A phenylalanine on a helix of the target, a DUF2087 domain-containing protein, offered its aromatic ring to the binder, a nanobody, amid aliphatic and charged neighbours. All structures and effects on binding were computed, and none was measured.

Target sequence: MNADQLCGLLAEPSRLRVYAAVVLGAATPEQVAAGTGLDAAVVTKALQRLMKGDLVSATAADGLRADEQAFKDAVRSGRPEREPLSADPERDAVLRSFIRDGRLTHFPTVPAKYRTVLEYLAESFEPDVGYPEAEVNRMLNSWHDDHAALRRGLVDHGLLTRDEGVYRRAS

Starting nanobody, numbered sequentially rather than by an antibody scheme: EVQLVESGGGLVQPGGSLRLSCAASGGTFDYFLSGWFRQAPGKEREFVAAILLIFGSTAYADSVKGRFTISADNSKNTAYLQMNSLKPEDTAVYYCAKKSLGSPPDWGQGTLVTVSS

In silico complex, binder last:
Amino acid sequence: MNADQLCGLLAEPSRLRVYAAVVLGAATPEQVAAGTGLDAAVVTKALQRLMKGDLVSATAADGLRADEQAFKDAVRSGRPEREPLSADPERDAVLRSFIRDGRLTHFPTVPAKYRTVLEYLAESFEPDVGYPEAEVNRMLNSWHDDHAALRRGLVDHGLLTRDEGVYRRAS
Amino acid sequence: EVQLVESGGGLVQPGGSLRLSCAASGGTFDYFLSGWFRQAPGKEREFVAAILLIFGSTAYADSVKGRFTISADNSKNTAYLQMNSLKPEDTAVYYCAKKSLGSPPDWGQGTLVTVSS
Repeated sequence: MNADQLCGLLAEPSRLRVYAAVVLGAATPEQVAAGTGLDAAVVTKALQRLMKGDLVSATAADGLRADEQAFKDAVRSGRPEREPLSADPERDAVLRSFIRDGRLTHFPTVPAKYRTVLEYLAESFEPDVGYPEAEVNRMLNSWHDDHAALRRGLVDHGLLTRDEGVYRRAS
Repeated sequence: EVQLVESGGGLVQPGGSLRLSCAASGGTFDYFLSGWFRQAPGKEREFVAAILLIFGSTAYADSVKGRFTISADNSKNTAYLQMNSLKPEDTAVYYCAKKSLGSPPDWGQGTLVTVSS
């Protein structure tokens, strides 16, 4: 189960209330109803959905149990996977190879991939705004420590223009 | 030894506000769920609010929705319950609970909230 599926199952408030009760020690539907204040029918429906999603299980020996493995998996997989960097899947795949947690991990060596990364970085600049070099450096430094290389790359690829110390997005 | 320390309870007039805090101490914590429950005299413990810390998803009992807000500051291992527009029927002992992966839930000792004119 991925993080979106997990979030979707628990975004419904009655399911979150029921799940929290089981996590915190309720072992029977009656204990869940007592702990949540929900009607038995609501509890039953929520438990069925949570069990179908593998967040809750039941055994004769232990009663209801909350599955915690989905949360371990979601944390280890990382949150960035849920926000694509581009609507185009091929472009998104390239960007995700070089950008993690809002930073460039390394410079692409294939020219077409490097241009794709630079085009994405250029989107950080507002059209029709002039930026002094110090501001461009600060903005690019949020992406990578070698902001000078990024700035040169953006100008060399025609993505930023420079005129008398002022940088503008070439659109 | 992990301890949950609740604070912020007390006596307040109807329409007033209180903010409950639940801080964890005495260990390393990676809680994924925090919740508040309450128990009035002669009644069973009932759910008040929960927050799923990974996603920020929240749930509330119908009786407190729109008046109470649960929040968390993970850097301080602290959960909060902001209680506004308090009513006499909110009078109860409020219990905090927190759950980390692979461990039993931790419970606080409770803090008394009394809403009386």

Each design mutated the incumbent, the best nanobody so far. The first changed Leu33 (CDR1), which rested on target Ala20 and Val23, to Met, and Leu101 (CDR3), which lay against target Lys72, to Arg. Computed binding went down. No reliable pose emerged, so the cause remained unclear.

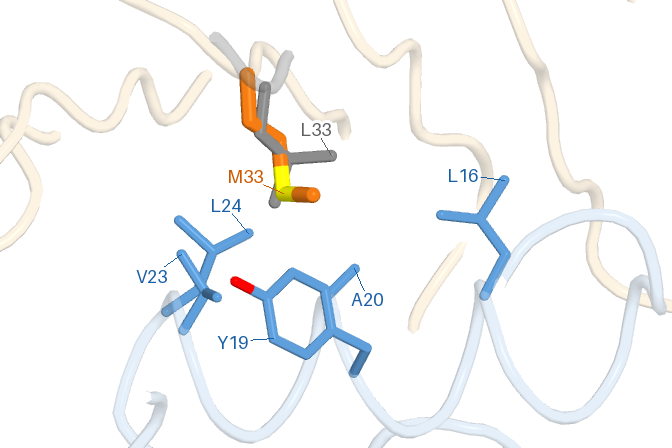
Leu33 to Met near target Ala20 and Val23, with the old side chain gray, the new one orange and target residues blue. Dashes in these pictures mark polar contacts in a single prediction; some don't hold up in repeat predictions, and the text doesn't count them.

Ser57 (CDR2), which only grazed target Cys7, Leu10 and Leu16, was changed to Leu. Predicted affinity rose sharply, and this design became the incumbent. The pose shifted and the leucine packed against Cys7, Leu10 and Ala11, probably covering a nonpolar patch that serine was too small and polar to use.

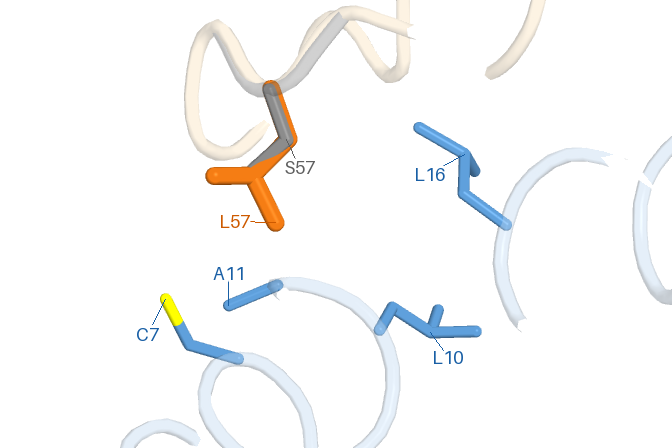
Ser57 to Leu near target Cys7, Leu10 and Ala11, with the old binder laid onto the new pose.

Next came Phe32 to Tyr (CDR1) and Leu53 to Thr (CDR2). Phe32 had touched target Val23, Glu68 and Phe71, while Leu53 had no stable partner. The predicted effect was positive, and both were retained. Tyr32 packed against Glu68, Phe71 and Val75 and hydrogen-bonded to Glu68, while Thr53 stayed out of steady contact. The added hydroxyl was a plausible but unisolated cause, since nanobody Arg19 also reached target Glu126, and Leu101 reached Val75.

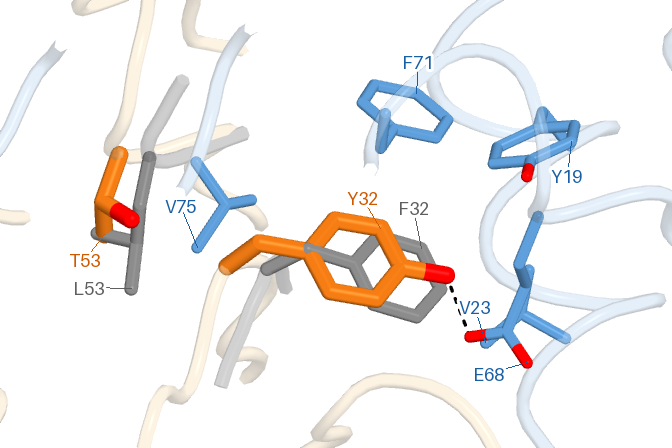
Phe32 to Tyr and Leu53 to Thr, with target Glu68, Phe71 and Val75, and the old binder laid onto the new pose.

Leu52 to Ile (CDR2) was paired with Leu101 to Val. Leu52 had contacted target Leu10 and Phe71, and Leu101 by then lay on Glu68, Phe71 and Val75. Computed binding went up, giving a new incumbent. Ile52 added Leu16 to its partners and Val101 exchanged Val75 for Lys72, suggesting a better fit of shape with unchanged chemistry.

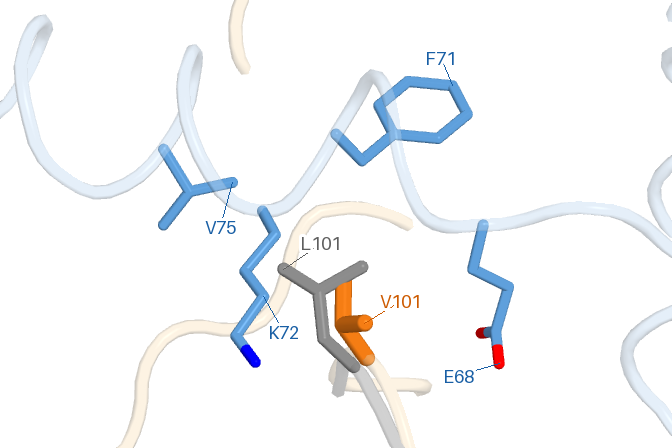
Leu101 to Val near target Glu68, Phe71, Lys72 and Val75.

In CDR2, Ile54 to Leu accompanied Ala59 to Val. Ile54 had covered target Phe71, Ala74 and Val75, and Ala59 had met Pro13, Leu16 and Arg17. The pair was predicted to be harmful. Leu54 kept only Ala74. Val59 kept its partners, but its bulk may have displaced the framework, where Phe47 left target Thr36 and Tyr60 lost a backbone hydrogen bond to Arg17.

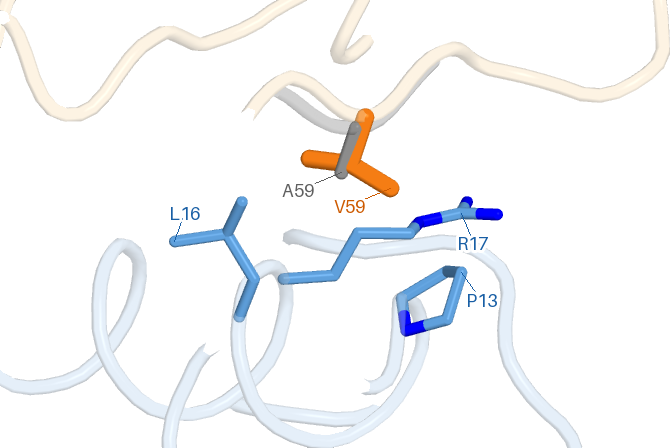
Ala59 to Val near target Pro13, Leu16 and Arg17.

Leu57, seated on target Cys7, Leu10 and Ala11, was changed to Phe. Predicted affinity fell. The ring reached the same residues, but nanobody Ile52 lost Leu10, and Phe55 traded Ala3 for Phe71, as though the larger side chain had disturbed the loop.

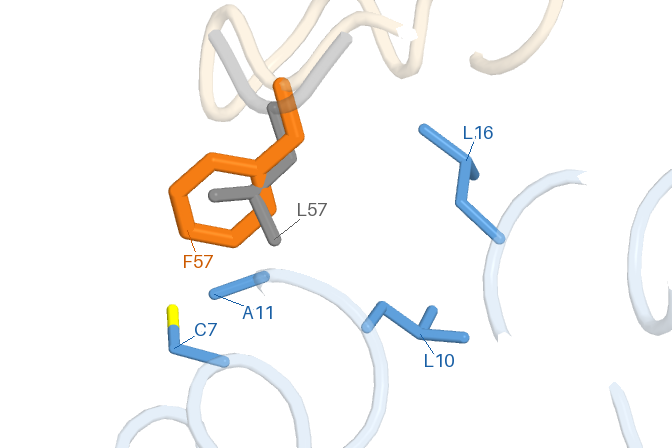
Leu57 to Phe near target Cys7, Leu10 and Ala11.

Another design combined Phe55 to Asn (CDR2) with Pro105 to Tyr (CDR3), replacing residues that lay on target Ala3, Leu6 and Cys7, and on Leu24, respectively. The predicted effect was strongly negative. The complex could not be placed reliably, and lost nonpolar cover or added bulk could each have been responsible.

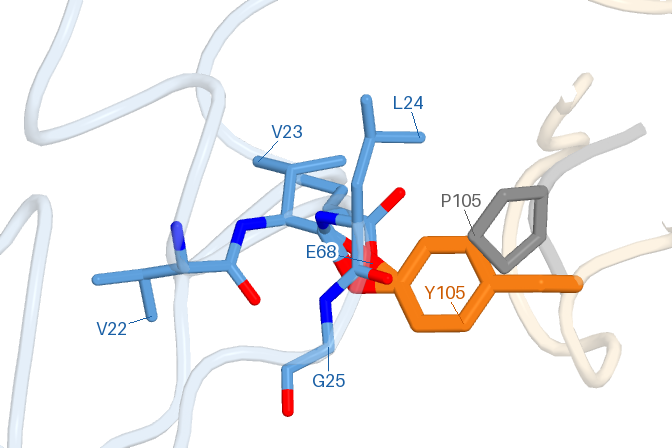
Pro105 to Tyr near target Val23 and Leu24.

Pro105, the neighbour of target Leu24, was then changed to Ile alone. Computed binding went down steeply. Ile105 still touched Leu24, but nanobody Ala97 no longer did, Phe47 left Thr36, and Gly102 lost its backbone hydrogen bond to Glu68. A salt bridge from Asp62 to target Arg17 did not compensate. Branching close to the backbone may have distorted CDR3.

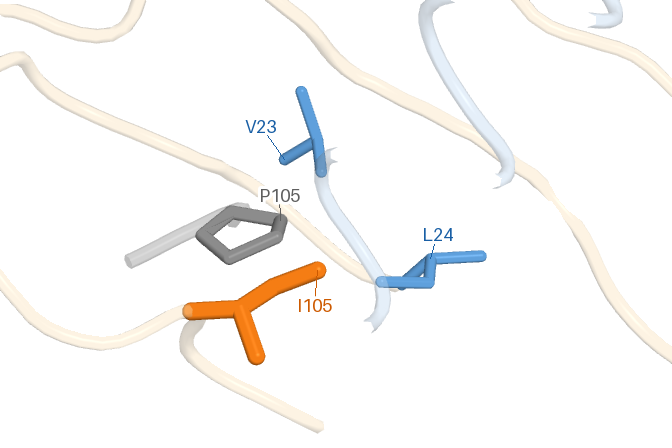
Pro105 to Ile near target Val23 and Leu24.

Lys99 to Tyr and Val101 to Tyr altered CDR3 together. Lys99 had lain on target Val23 and formed a salt bridge with Glu68, while Val101 had touched Glu68, Phe71 and Lys72. This was predicted to diminish binding greatly. No credible pose was found, perhaps because a charge pair was lost and two large rings needed room.

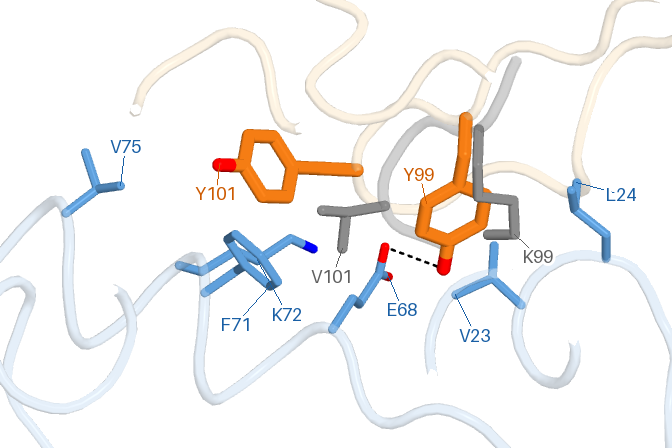
Lys99 to Tyr and Val101 to Tyr near target Val23, Glu68, Phe71 and Lys72.

Tyr32 to Ile and Leu57 to Ile followed. Tyr32 had contacted target Glu68 and Phe71, and Leu57 the patch of Cys7, Leu10 and Ala11. Predicted affinity fell a long way. Ile32 kept both partners but could not hydrogen-bond to Glu68, Ile57 swapped Ala11 for Leu16, and nanobody Val101 lost Phe71. Hydrophobicity alone was apparently insufficient at one or both positions.

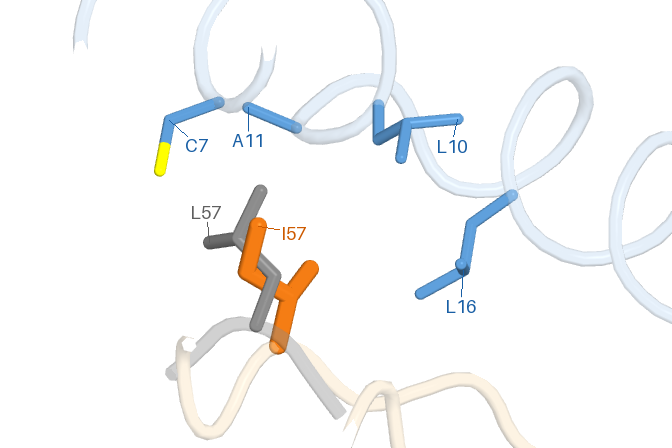
Leu57 to Ile near target Cys7, Leu10, Ala11 and Leu16.

Ile54, on target Phe71, Ala74 and Val75, was changed to Tyr, and Pro105, on Leu24, to Val. The predicted effect was negative. Tyr54 retained only Val75. Val105 kept Leu24 while nanobody Ala97 lost it, as had happened with the similarly branched isoleucine, so either mutation could have thinned the packing.

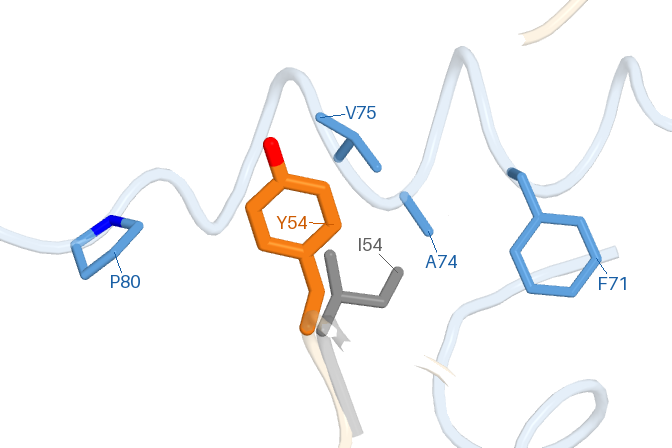
Ile54 to Tyr near target Phe71, Ala74 and Val75.

Tyr32 to Lys was tested with Ser100 to Arg (CDR3). The tyrosine had engaged target Glu68 and Phe71, whereas the serine only brushed Glu68. Together they were predicted to be very harmful. The pose was uncertain, but two positive charges near the glutamate apparently could not replace the ring and its hydroxyl.

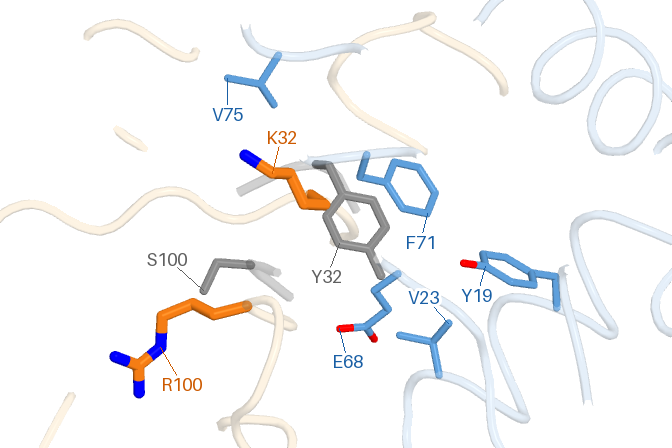
Tyr32 to Lys and Ser100 to Arg, with target Glu68 and Phe71.

Ala50 to Val (CDR2) came with Ala97 to Tyr (CDR3). Ala50 had scarcely reached target Leu16 and Ala20, and Ala97 had touched Leu24. The pair was predicted to boost binding and was carried forward. Val50 packed against Leu16 and Tyr97 against Leu24. Fuller nonpolar packing presumably outweighed the loss of the bond from nanobody Gly102 to Glu68, though neither mutation was tested alone.

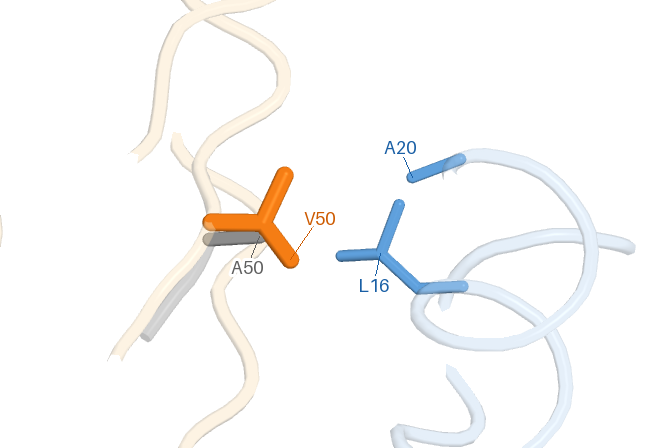
Ala50 to Val near target Leu16 and Ala20.

Leu57 to Tyr and Lys99 to Ser replaced the residue on target Cys7, Leu10 and Ala11 and the one bridging to Glu68. Computed binding dropped markedly. Without a dependable pose, crowding at position 57 and the missing salt bridge both remained possible explanations.

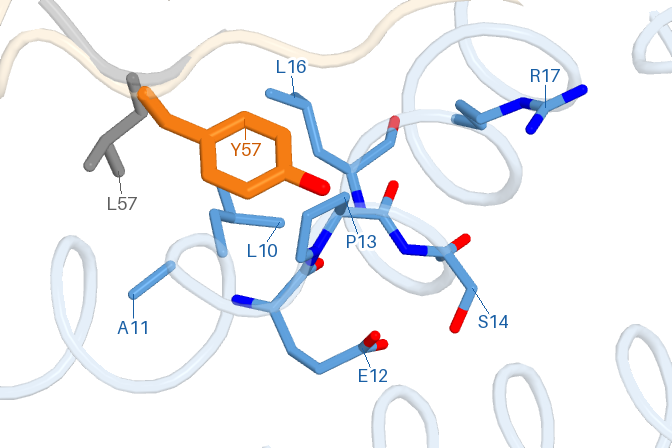
Leu57 to Tyr near target Leu10 and Ala11, with the variant laid onto the earlier pose.

Leu33, on target Ala20 and Val23, was changed to Gln, and Ser100, at the fringe of Glu68, to Gly. Predicted affinity fell sharply. No convincing complex formed in the model; an amide may have suited that nonpolar surface poorly, or glycine may have loosened CDR3.

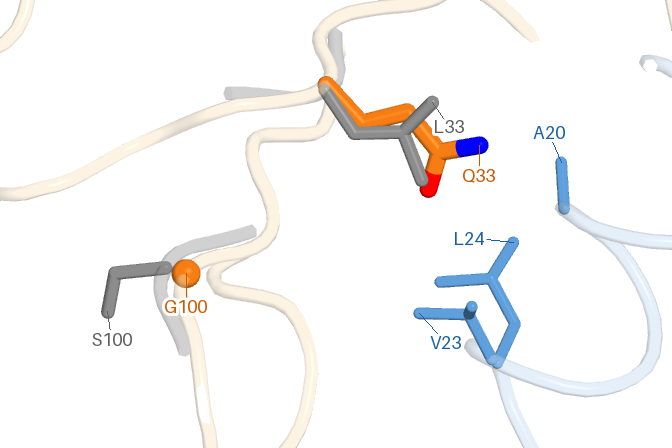
Leu33 to Gln and Ser100 to Gly, with target Ala20 and Val23, and the variant laid onto the earlier pose.

Tyr97, which covered target Leu24, was changed to Arg. The mutation was predicted to diminish binding. Arg97 packed against Leu24 and hydrogen-bonded to its backbone, nanobody Leu33 also reached Leu24, and Gly102 regained its bond to Glu68. These gains did not explain the decline, which may have reflected the cost of burying a charge.

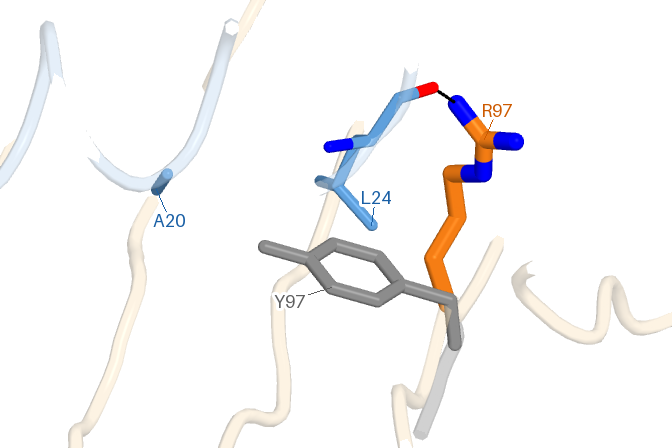
Tyr97 to Arg near target Ala20 and Leu24.

Leu33 to Pro and Leu57 to Ser removed the leucines on target Ala20 and Val23 and on Cys7, Leu10 and Ala11. The predicted effect was severely negative. No trustworthy pose remained. Serine reversed an earlier gain, and proline may also have strained CDR1.

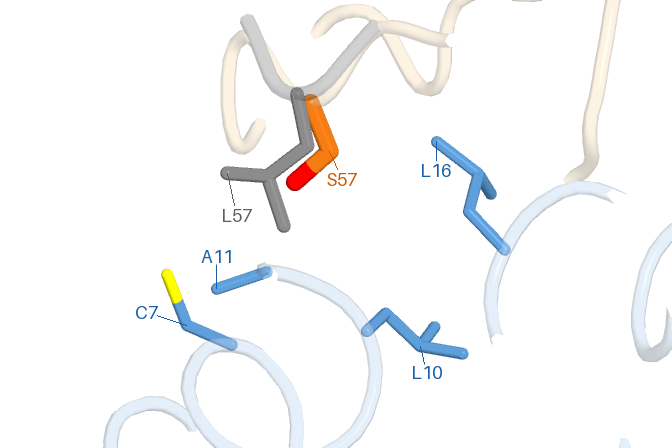
Leu57 to Ser near target Cys7, Leu10 and Ala11, with the variant laid onto the earlier pose.

Asp30 to Asn (CDR1) was combined with Pro105 to Gln. Asp30 had touched target Val75 and formed a salt bridge with Arg79, and Pro105 had rested on Leu24. The pair was predicted to be harmless but no improvement, and the incumbent stayed. Asn30 kept Val75 without the bridge, and Gln105 kept Leu24. Unless their effects cancelled, neither that charge nor the proline ring was essential.

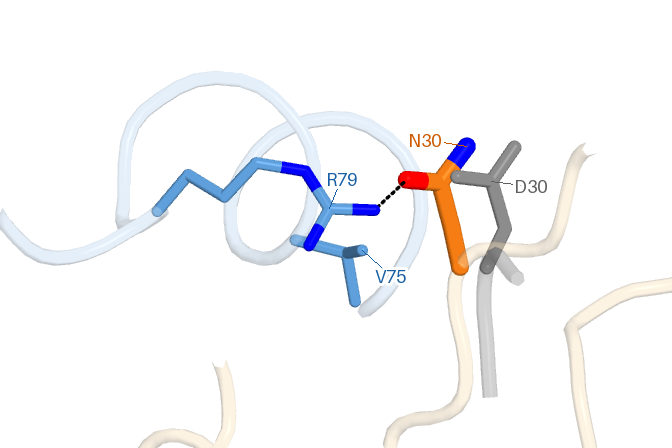
Asp30 to Asn near target Val75 and Arg79.

The best design carried Tyr32, Val50, Ile52, Thr53, Leu57, Tyr97 and Val101. Its predicted binding was far better than that of the starting nanobody, and its modelled interface was confident.

Final sequence: EVQLVESGGGLVQPGGSLRLSCAASGGTFDYYLSGWFRQAPGKEREFVAVIITIFGLTAYADSVKGRFTISADNSKNTAYLQMNSLKPEDTAVYYCYKKSVGSPPDWGQGTLVTVSS

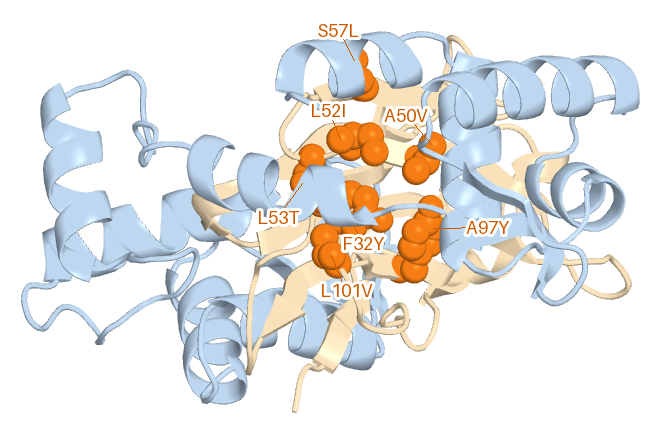
The final complex, with the target pale blue, the binder pale orange and side chains that differ from the start as orange spheres.

The predictions favored closely fitted nonpolar side chains on this target's helices. The clearest case was nanobody Leu57 on target Cys7, Leu10 and Ala11, where both serine and phenylalanine did worse. Around it, the favored design placed Phe55 on target Leu6 and Cys7, Val50 and Ile52 on Leu16, Ile54 on Ala74 and Val75, Leu33 on Ala20 and Val23, and Tyr97 on Leu24. Target Phe71 was surrounded by Tyr32, Ile52 and Val101, while Glu68 took a hydrogen bond from Tyr32 and a salt bridge from Lys99. Much of this support came from paired mutations, and the framework contacts around target Glu135 and Arg138 went untested.

The predictions argued against arginine at nanobody position 97 and isoleucine at 105 and, less directly, against replacing Tyr32, Leu33, Ile54 or Lys99. They favored filling nonpolar gaps without crowding neighbours and keeping side-chain partners for target Glu68, whereas extra polar contacts elsewhere did not guarantee better computed binding.